The target was a DksA C4-type domain-containing protein from Actinomycetota, or possibly one domain of it, with this sequence: MDPDRARQLLVAERKRIEQALSQRAHEDTGEPADEEDPGNQATELYQDELDEGFADDLREELAAVERAEARLAAGTYGLSVESGKPIPDERLEALPTAERTVEEEQAR

Its site was a largely helical surface, rich in charged side chains, with a few hydrophobic ones among them. The starting design was an 89-residue helical minibinder: SDEGLEEIVETIRKSAKKIKEEIKKGKNLKSNRRKLKDSLIELQRLPAVVKNKKIKKEMEELIEVIKKLLKELRKAMAKKKEKKKKKKQ

Folding the sequences together gives this model.
Amino acid sequence: MDPDRARQLLVAERKRIEQALSQRAHEDTGEPADEEDPGNQATELYQDELDEGFADDLREELAAVERAEARLAAGTYGLSVESGKPIPDERLEALPTAERTVEEEQAR
Amino acid sequence: SDEGLEEIVETIRKSAKKIKEEIKKGKNLKSNRRKLKDSLIELQRLPAVVKNKKIKKEMEELIEVIKKLLKELRKAMAKKKEKKKKKKQ
Repeated sequence: MDPDRARQLLVAERKRIEQALSQRAHEDTGEPADEEDPGNQATELYQDELDEGFADDLREELAAVERAEARLAAGTYGLSVESGKPIPDERLEALPTAERTVEEEQAR
Repeated sequence: SDEGLEEIVETIRKSAKKIKEEIKKGKNLKSNRRKLKDSLIELQRLPAVVKNKKIKKEMEELIEVIKKLLKELRKAMAKKKEKKKKKKQ
């Protein structure tokens, strides 16, 4: 995958995670969120089915972004951390923080 | 490519079948939750770039299977937690 595309995907993923964390804090305090609201509906099914540890899930996702950024800087982005095999671009487009192929992830 | 997408879908389908059996046995529930969540997020985001109607329909059907399995897995985790409490008391 093109490093500039990978950086773009990781920036977008980080922004989505940070907005979700901020929106959660604003709902708790009652303060209005900023005007940017591009993906608010996309997470509704996720919340209905996976309610426990939601804030912990977001922190783990942010840590995964940080690890992916480190791999991008090291020139190893897009390679499985387990096998060194290429991760398909289709998977990286959907999961820019993916560390493994779908086969490897499903086998652990 | 359509071949790469079919491989993702088929891998997830095979894994979901195995996970369904492991839920019934109460095995590997935490790791199976991770696998189902990974698959769900990928399948929900992939349709934005998928042009093939057959693959898109297979992904949508598989999303519903995974949602059902996550509900079953949640029940199995709660049941296992309750058994541990009874053993300690």

All structures and binding outcomes described here were computed, and none was measured in the laboratory.

The binder's first helix lay against target Val102, Glu103 and Gln106. Its second helix ran from target Arg108, Gln106 and Glu105 across Arg91, Leu95, Ala94 and Glu90, and also reached Asp57 and Glu13. Each round mutated the parent sequence, meaning the best binder up to that point, and was judged against it.

Round 1 made R34N, and the variant's engagement with the target was predicted to fade. Binder Arg34, on the second helix, had formed a salt bridge with target Glu105 and hydrogen bonds to the backbone of Glu105 and Arg108. Asparagine held no lasting contact, probably because it was too short to span the gap. The mutation was dropped.

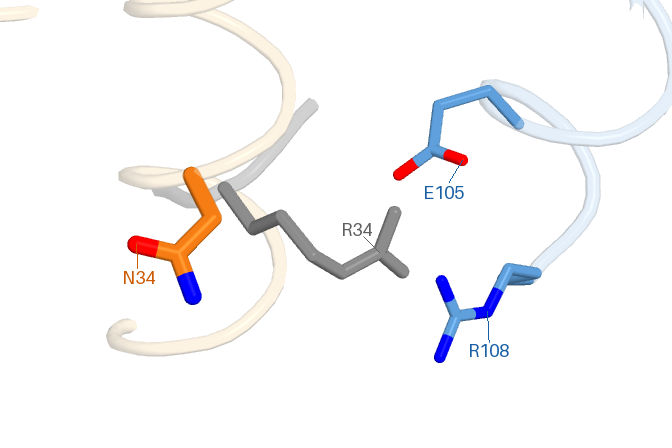
R34N beside target Glu105 and Arg108, with the old side chain in gray, the new one in orange and target residues in blue. These views use one predicted model apiece and draw its polar contacts as dashes; the text follows the consensus of the predictions, so the two can differ.

The S15T and K37E mutant of round 2 was expected to bind less avidly than the parent sequence, and was set aside. Binder Ser15 had hydrogen-bonded to target Gln106, and binder Lys37 had paired with target Asp57. The mutant could not be placed reliably on the target. A glutamate facing Asp57 may have been repelled, but neither mutation was tested alone.

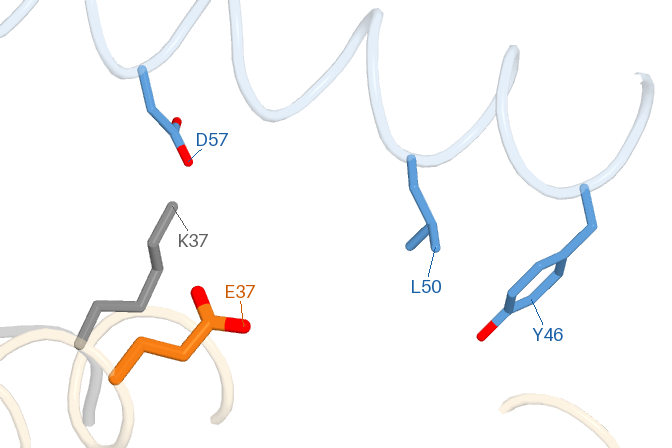
K37E with target Tyr46, Leu50 and Asp57.

Following R33W in round 3, the binder was predicted to hold the target less tightly, so Arg33 stayed. Both side chains at this second-helix position only grazed target Asp57. With tryptophan, however, the binder shifted: its Glu42 settled against target Ala94, while its Arg34 lost the salt bridge to target Glu105. That indirect loss may explain the result.

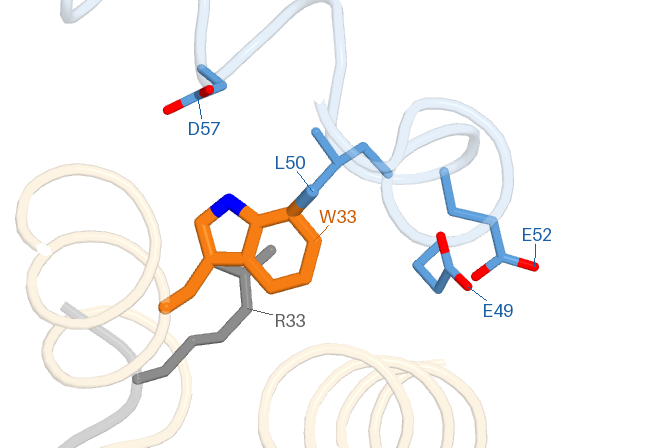
R33W near target Glu49, Leu50, Glu52 and Asp57.

In comparison to the parent sequence, the binder carrying R34W in round 4 showed a computed loss of affinity and was not kept. Tryptophan offered a hydrogen bond to target Glu105, but gave up arginine's salt bridge and its bonds to the target backbone. Bulk seemed a poor substitute for a flexible, positively charged hydrogen-bond donor.

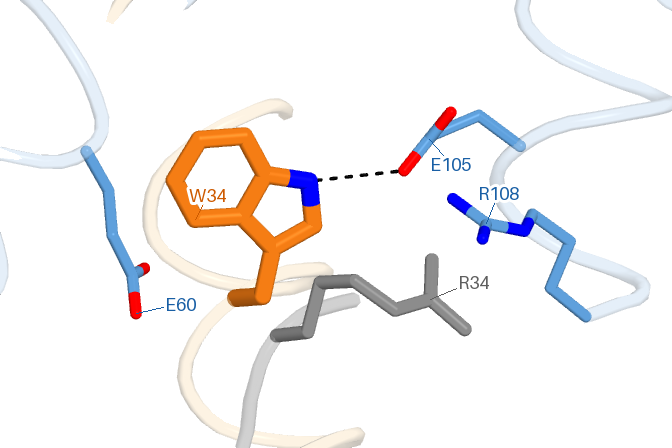
R34W with target Glu60, Glu105 and Arg108.

In round 5, K35Q sharply lowered predicted affinity and was discarded. Binder Lys35, on the second helix, had rested against target Gln106, with hydrogen bonds involving the backbone of each residue. The variant had no dependable modelled position, so its contacts could not show why a swap between two polar residues cost so much.

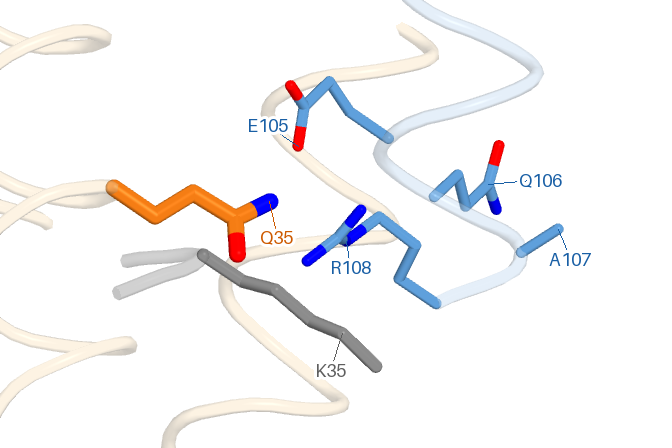
K35Q alongside target Glu105, Gln106, Ala107 and Arg108.

Round 6 combined G4T and E42L, and affinity was estimated to be higher than that of the parent sequence. On the binder's first helix, Thr4 leaned on target Pro88 and Glu90, where glycine had made no stable contact. Binder Leu42 gave up glutamate's salt bridge with target Arg91 and its contact with Leu95, but still packed against Arg91. Binder Ile8 took over from Ile12 against target Val102, and binder Ile41 eased off target Leu95. Added packing may have outweighed the lost charge pair, though the credit could not be divided. Both mutations were carried forward.

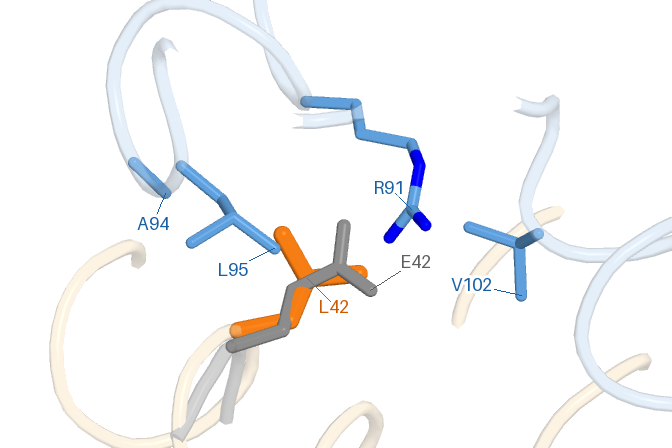
E42L among target Arg91, Ala94, Leu95 and Val102.

With D38E and L42M in round 7, modelled engagement remained about steady, and the parent sequence stood. Binder Glu38 preserved aspartate's salt bridge to target Arg91 and reached Leu95, while binder Met42 added contacts with target Ala94 and Val102. Binder Lys35 picked up target Arg108, but binder Arg34 lost its packing there and its bonds to the target backbone. The gains and losses appeared to cancel.

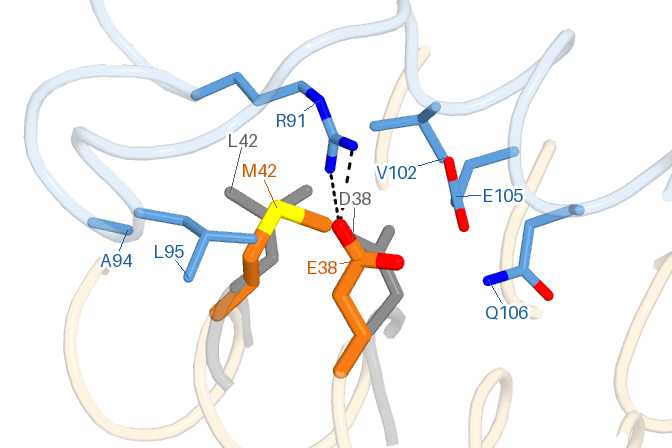
D38E and L42M with target Arg91, Ala94, Leu95, Val102, Glu105 and Gln106.

The I12F mutant of round 8 was expected to bind far less avidly than the parent sequence, and was dropped. Ile12, on the binder's first helix, had only brushed target Val102, whereas phenylalanine pressed against both Val102 and Gln106. The added contacts did not explain the loss, although the ring may have been too bulky for this spot.

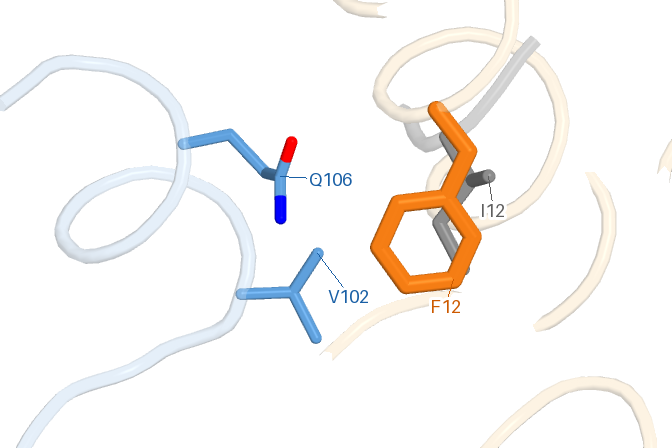
I12F next to target Val102 and Gln106.

Following D38E alone in round 9, the binder was predicted to attach less tightly, so Asp38 stayed. The longer side chain again bridged to target Arg91 and touched Leu95, still close to the like charge of Glu105. Binder Lys35 gained packing on target Arg108, but binder Arg34 lost its hydrogen bond to that residue's backbone. The extra length may have unsettled Arg34, a cost that Met42 had perhaps offset in round 7.

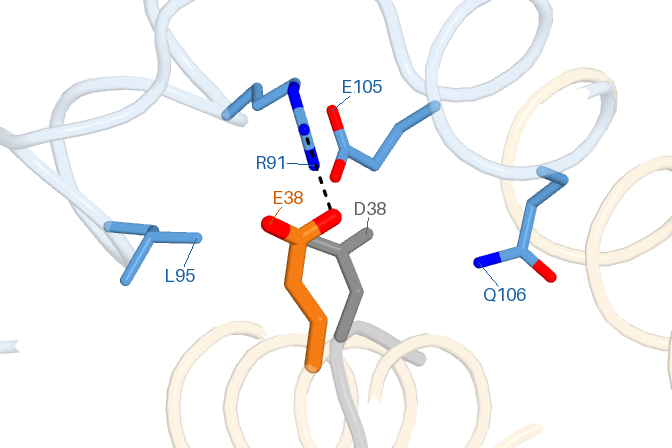
D38E with target Arg91, Leu95, Glu105 and Gln106.

Round 10 repeated R34N, and in comparison to the updated parent sequence the binder showed a loss of predicted affinity. Asparagine once more let go of target Glu105 and Arg108. Binder Lys35 moved against Arg108, which was apparently too little to compensate, and the arginine was retained.

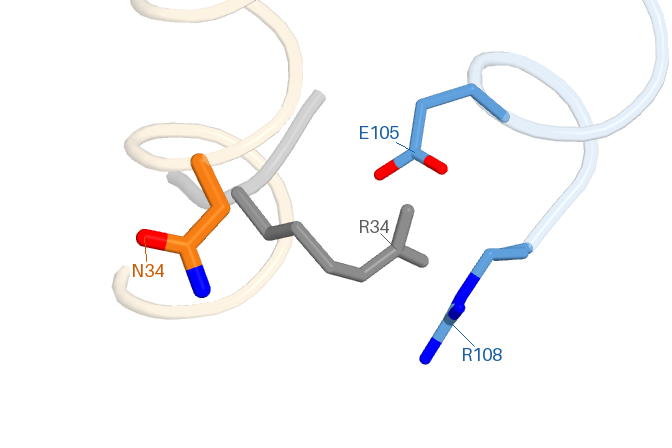
R34N with target Glu105 and Arg108.

The effect of S39Y in round 11 was a steep fall in computed affinity. Ser39, on the binder's second helix, had hydrogen-bonded to target Gln106, while tyrosine merely skimmed Val102 and Gln106. Binder Ser15 also lost its bond to Gln106, and binder Arg34 its bonds to the target backbone, though binder Lys35 gained one at target Arg108. The large ring probably disrupted a close-fitting polar network, and it was not adopted.

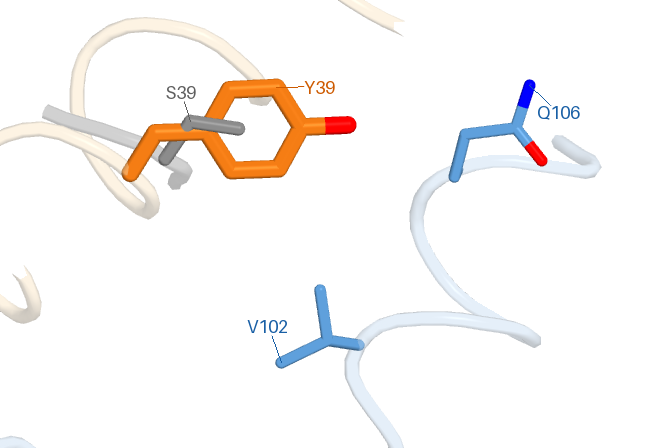
S39Y beside target Val102 and Gln106.

In round 12, the affinity of the R33K and R45K variant was estimated to be lower than that of the parent sequence, so both arginines remained. Binder position 33 lost only a faint contact with target Asp57. Binder Lys45 kept the packing and backbone hydrogen bond at target Ala94, but lacked the salt bridge to target Glu13. Lysine's shorter reach there was a plausible cause, though not an isolated one.

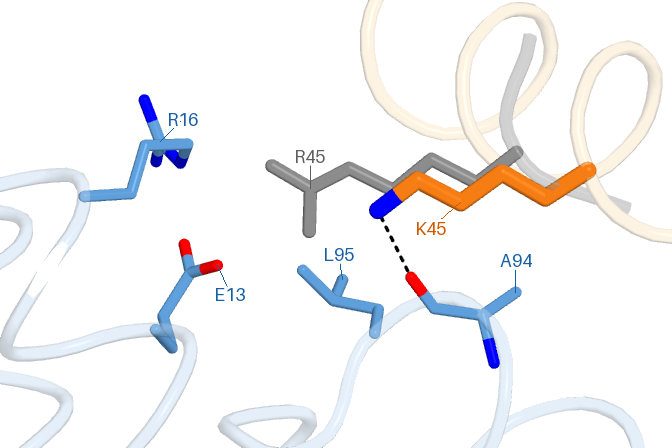
R45K with target Glu13, Arg16, Ala94 and Leu95.

Round 13 made I41M, and engagement with the target was predicted to intensify. Ile41, on the binder's second helix, had scarcely met target Leu95 since round 6, and methionine packed against it. A longer, unbranched hydrophobic chain presumably closed the gap more easily. I41M joined the parent sequence.

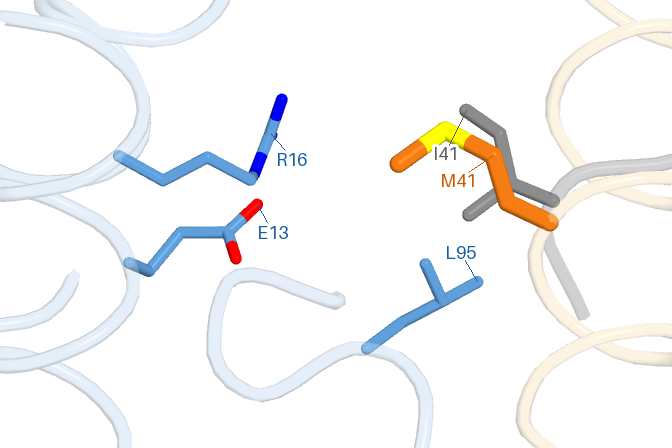
I41M near target Glu13, Arg16 and Leu95.

The L5Y and I19L mutant of round 14 was expected to bind much as the parent sequence did, and neither first-helix mutation was kept. Binder Tyr5 lay on target Glu90 as leucine had, and binder position 19 stayed at the fringe of target Gln106. Binder Leu46 lost contact with Glu90 at no evident net cost.

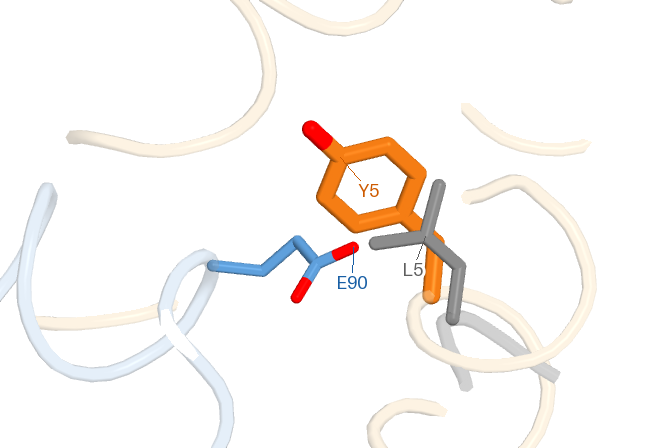
L5Y beside target Glu90.

Following I8F in round 15, the binder was predicted to grip the target more tightly. At this first-helix position, isoleucine had packed only against target Val102, whereas phenylalanine covered Pro88, Glu90, Arg91 and Val102. The broad ring probably suited a surface built from proline, valine and the hydrocarbon stems of charged side chains. I8F was carried forward.

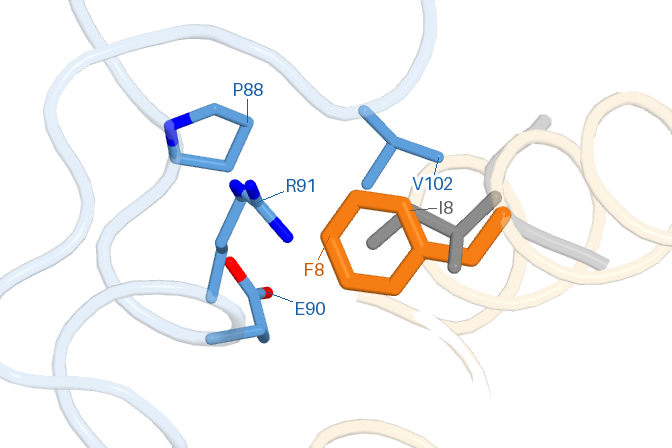
I8F among target Pro88, Glu90, Arg91 and Val102.

Compared with the parent sequence, the binder carrying F8I and I19E in round 16 showed a large loss of modelled affinity and was discarded. Binder position 8 fell back to touching target Val102 alone. Binder Glu19 hardly reached target Gln106, but the backbone of binder Lys35 lost its hydrogen bond to that glutamine. Removing the ring likely accounted for part of the drop, and its size suggested that I19E added to it.

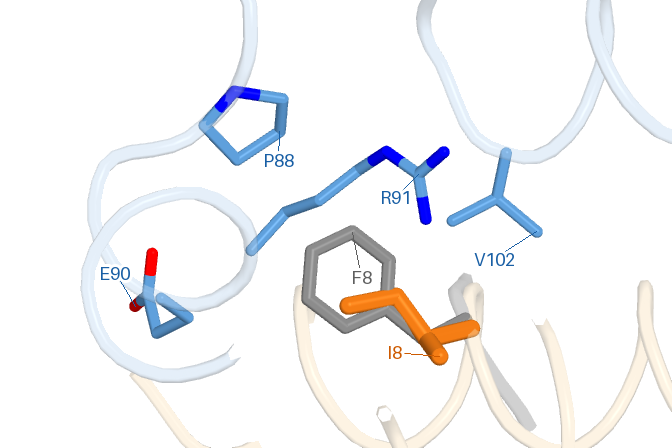
F8I with target Pro88, Glu90, Arg91 and Val102.

In round 17, S31N left predicted affinity essentially unchanged. Ser31, on the binder's second helix, had made only glancing contact with target Arg108. Asparagine hydrogen-bonded to that residue's backbone, as did binder Lys35. Such bonds at the rim of an interface may do little more than replace bonds to water. The parent sequence stood.

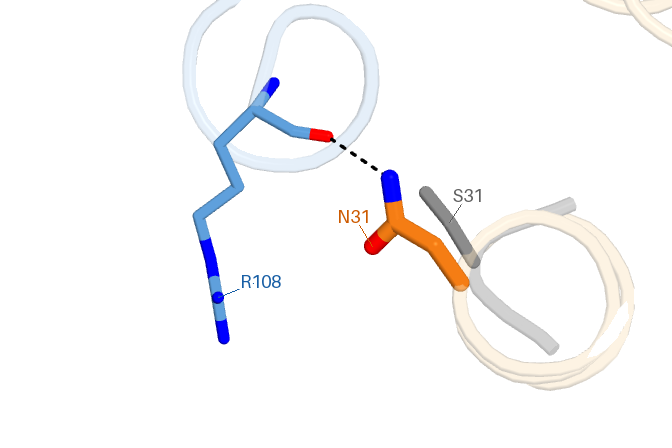
S31N next to target Arg108.

Round 18 paired A16L with M41R, and affinity was estimated to be close to that of the parent sequence. Binder position 16 stayed off the target. Binder Arg41 kept the packing on target Leu95 and added a salt bridge to Glu61. Elsewhere, binder Arg45 gained packing on Leu95 and binder Thr11 lost its packing on target Gln106. Arginine's long stem may have stood in for methionine, but neither mutation was adopted.

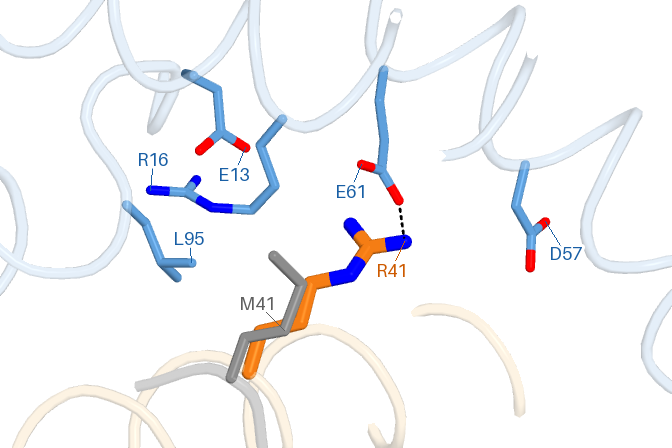
M41R with target Glu13, Arg16, Asp57, Glu61 and Leu95.

With E64A and A78K in round 19, computed engagement remained about level, and the pair was not kept. Both positions lay on the binder's third helix, and neither had held a lasting target contact. Afterwards binder Lys78 only grazed target Glu49, so the mutations were probably too peripheral to matter.

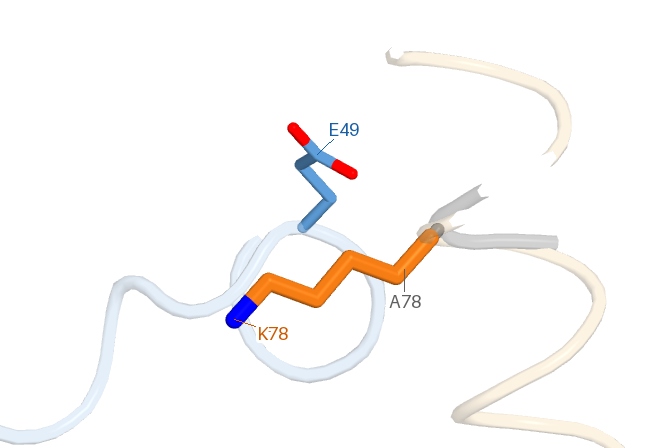
A78K near target Glu49.

The best design overall came from round 15 and carried G4T, I8F, I41M and E42L. It was predicted to bind far better than the starting design, with a confidently modelled interface. Its sequence was: SDETLEEFVETIRKSAKKIKEEIKKGKNLKSNRRKLKDSLMLLQRLPAVVKNKKIKKEMEELIEVIKKLLKELRKAMAKKKEKKKKKKQ

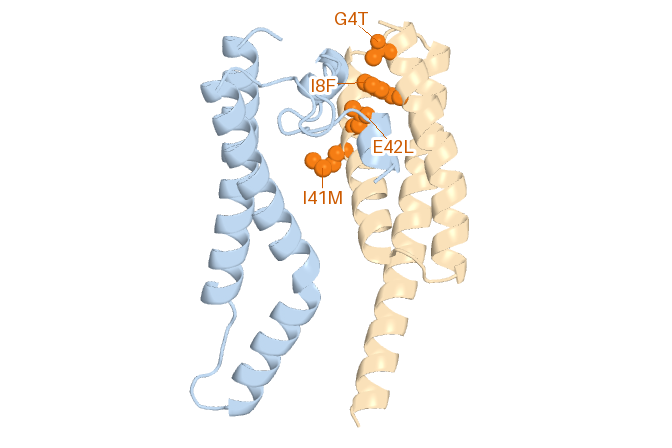
The final complex, with the target in pale blue, the binder in pale orange and side chains that differ from the start as orange spheres.

Taken together, the predictions favored a binder that packed broadly over target Pro88, Glu90, Arg91, Leu95 and Val102. That meant an aromatic ring at binder position 8 and a long, flexible chain such as methionine at 41. Threonine at 4 and leucine at 42 were favored as a pair.

They also favored an intact polar network around that packing. Binder Arg34 held target Glu105 and the nearby backbone, while binder Lys35 and the small hydroxyl side chains of Ser15 and Ser39 gathered around target Gln106. A short acid at binder position 38 suited target Arg91. Binder Lys37 and Arg45 matched target Asp57 and Glu13, although their importance, like that of Ser15, was inferred only from double mutants.

The changes to avoid, by these predictions, were bulky aromatics at binder positions 12, 33, 34 and 39, loss of the positive side chains at 34 and 35, and a longer acid at 38 on its own. Extra polar contacts at the rim and the mutations tried on the third helix brought no predicted benefit.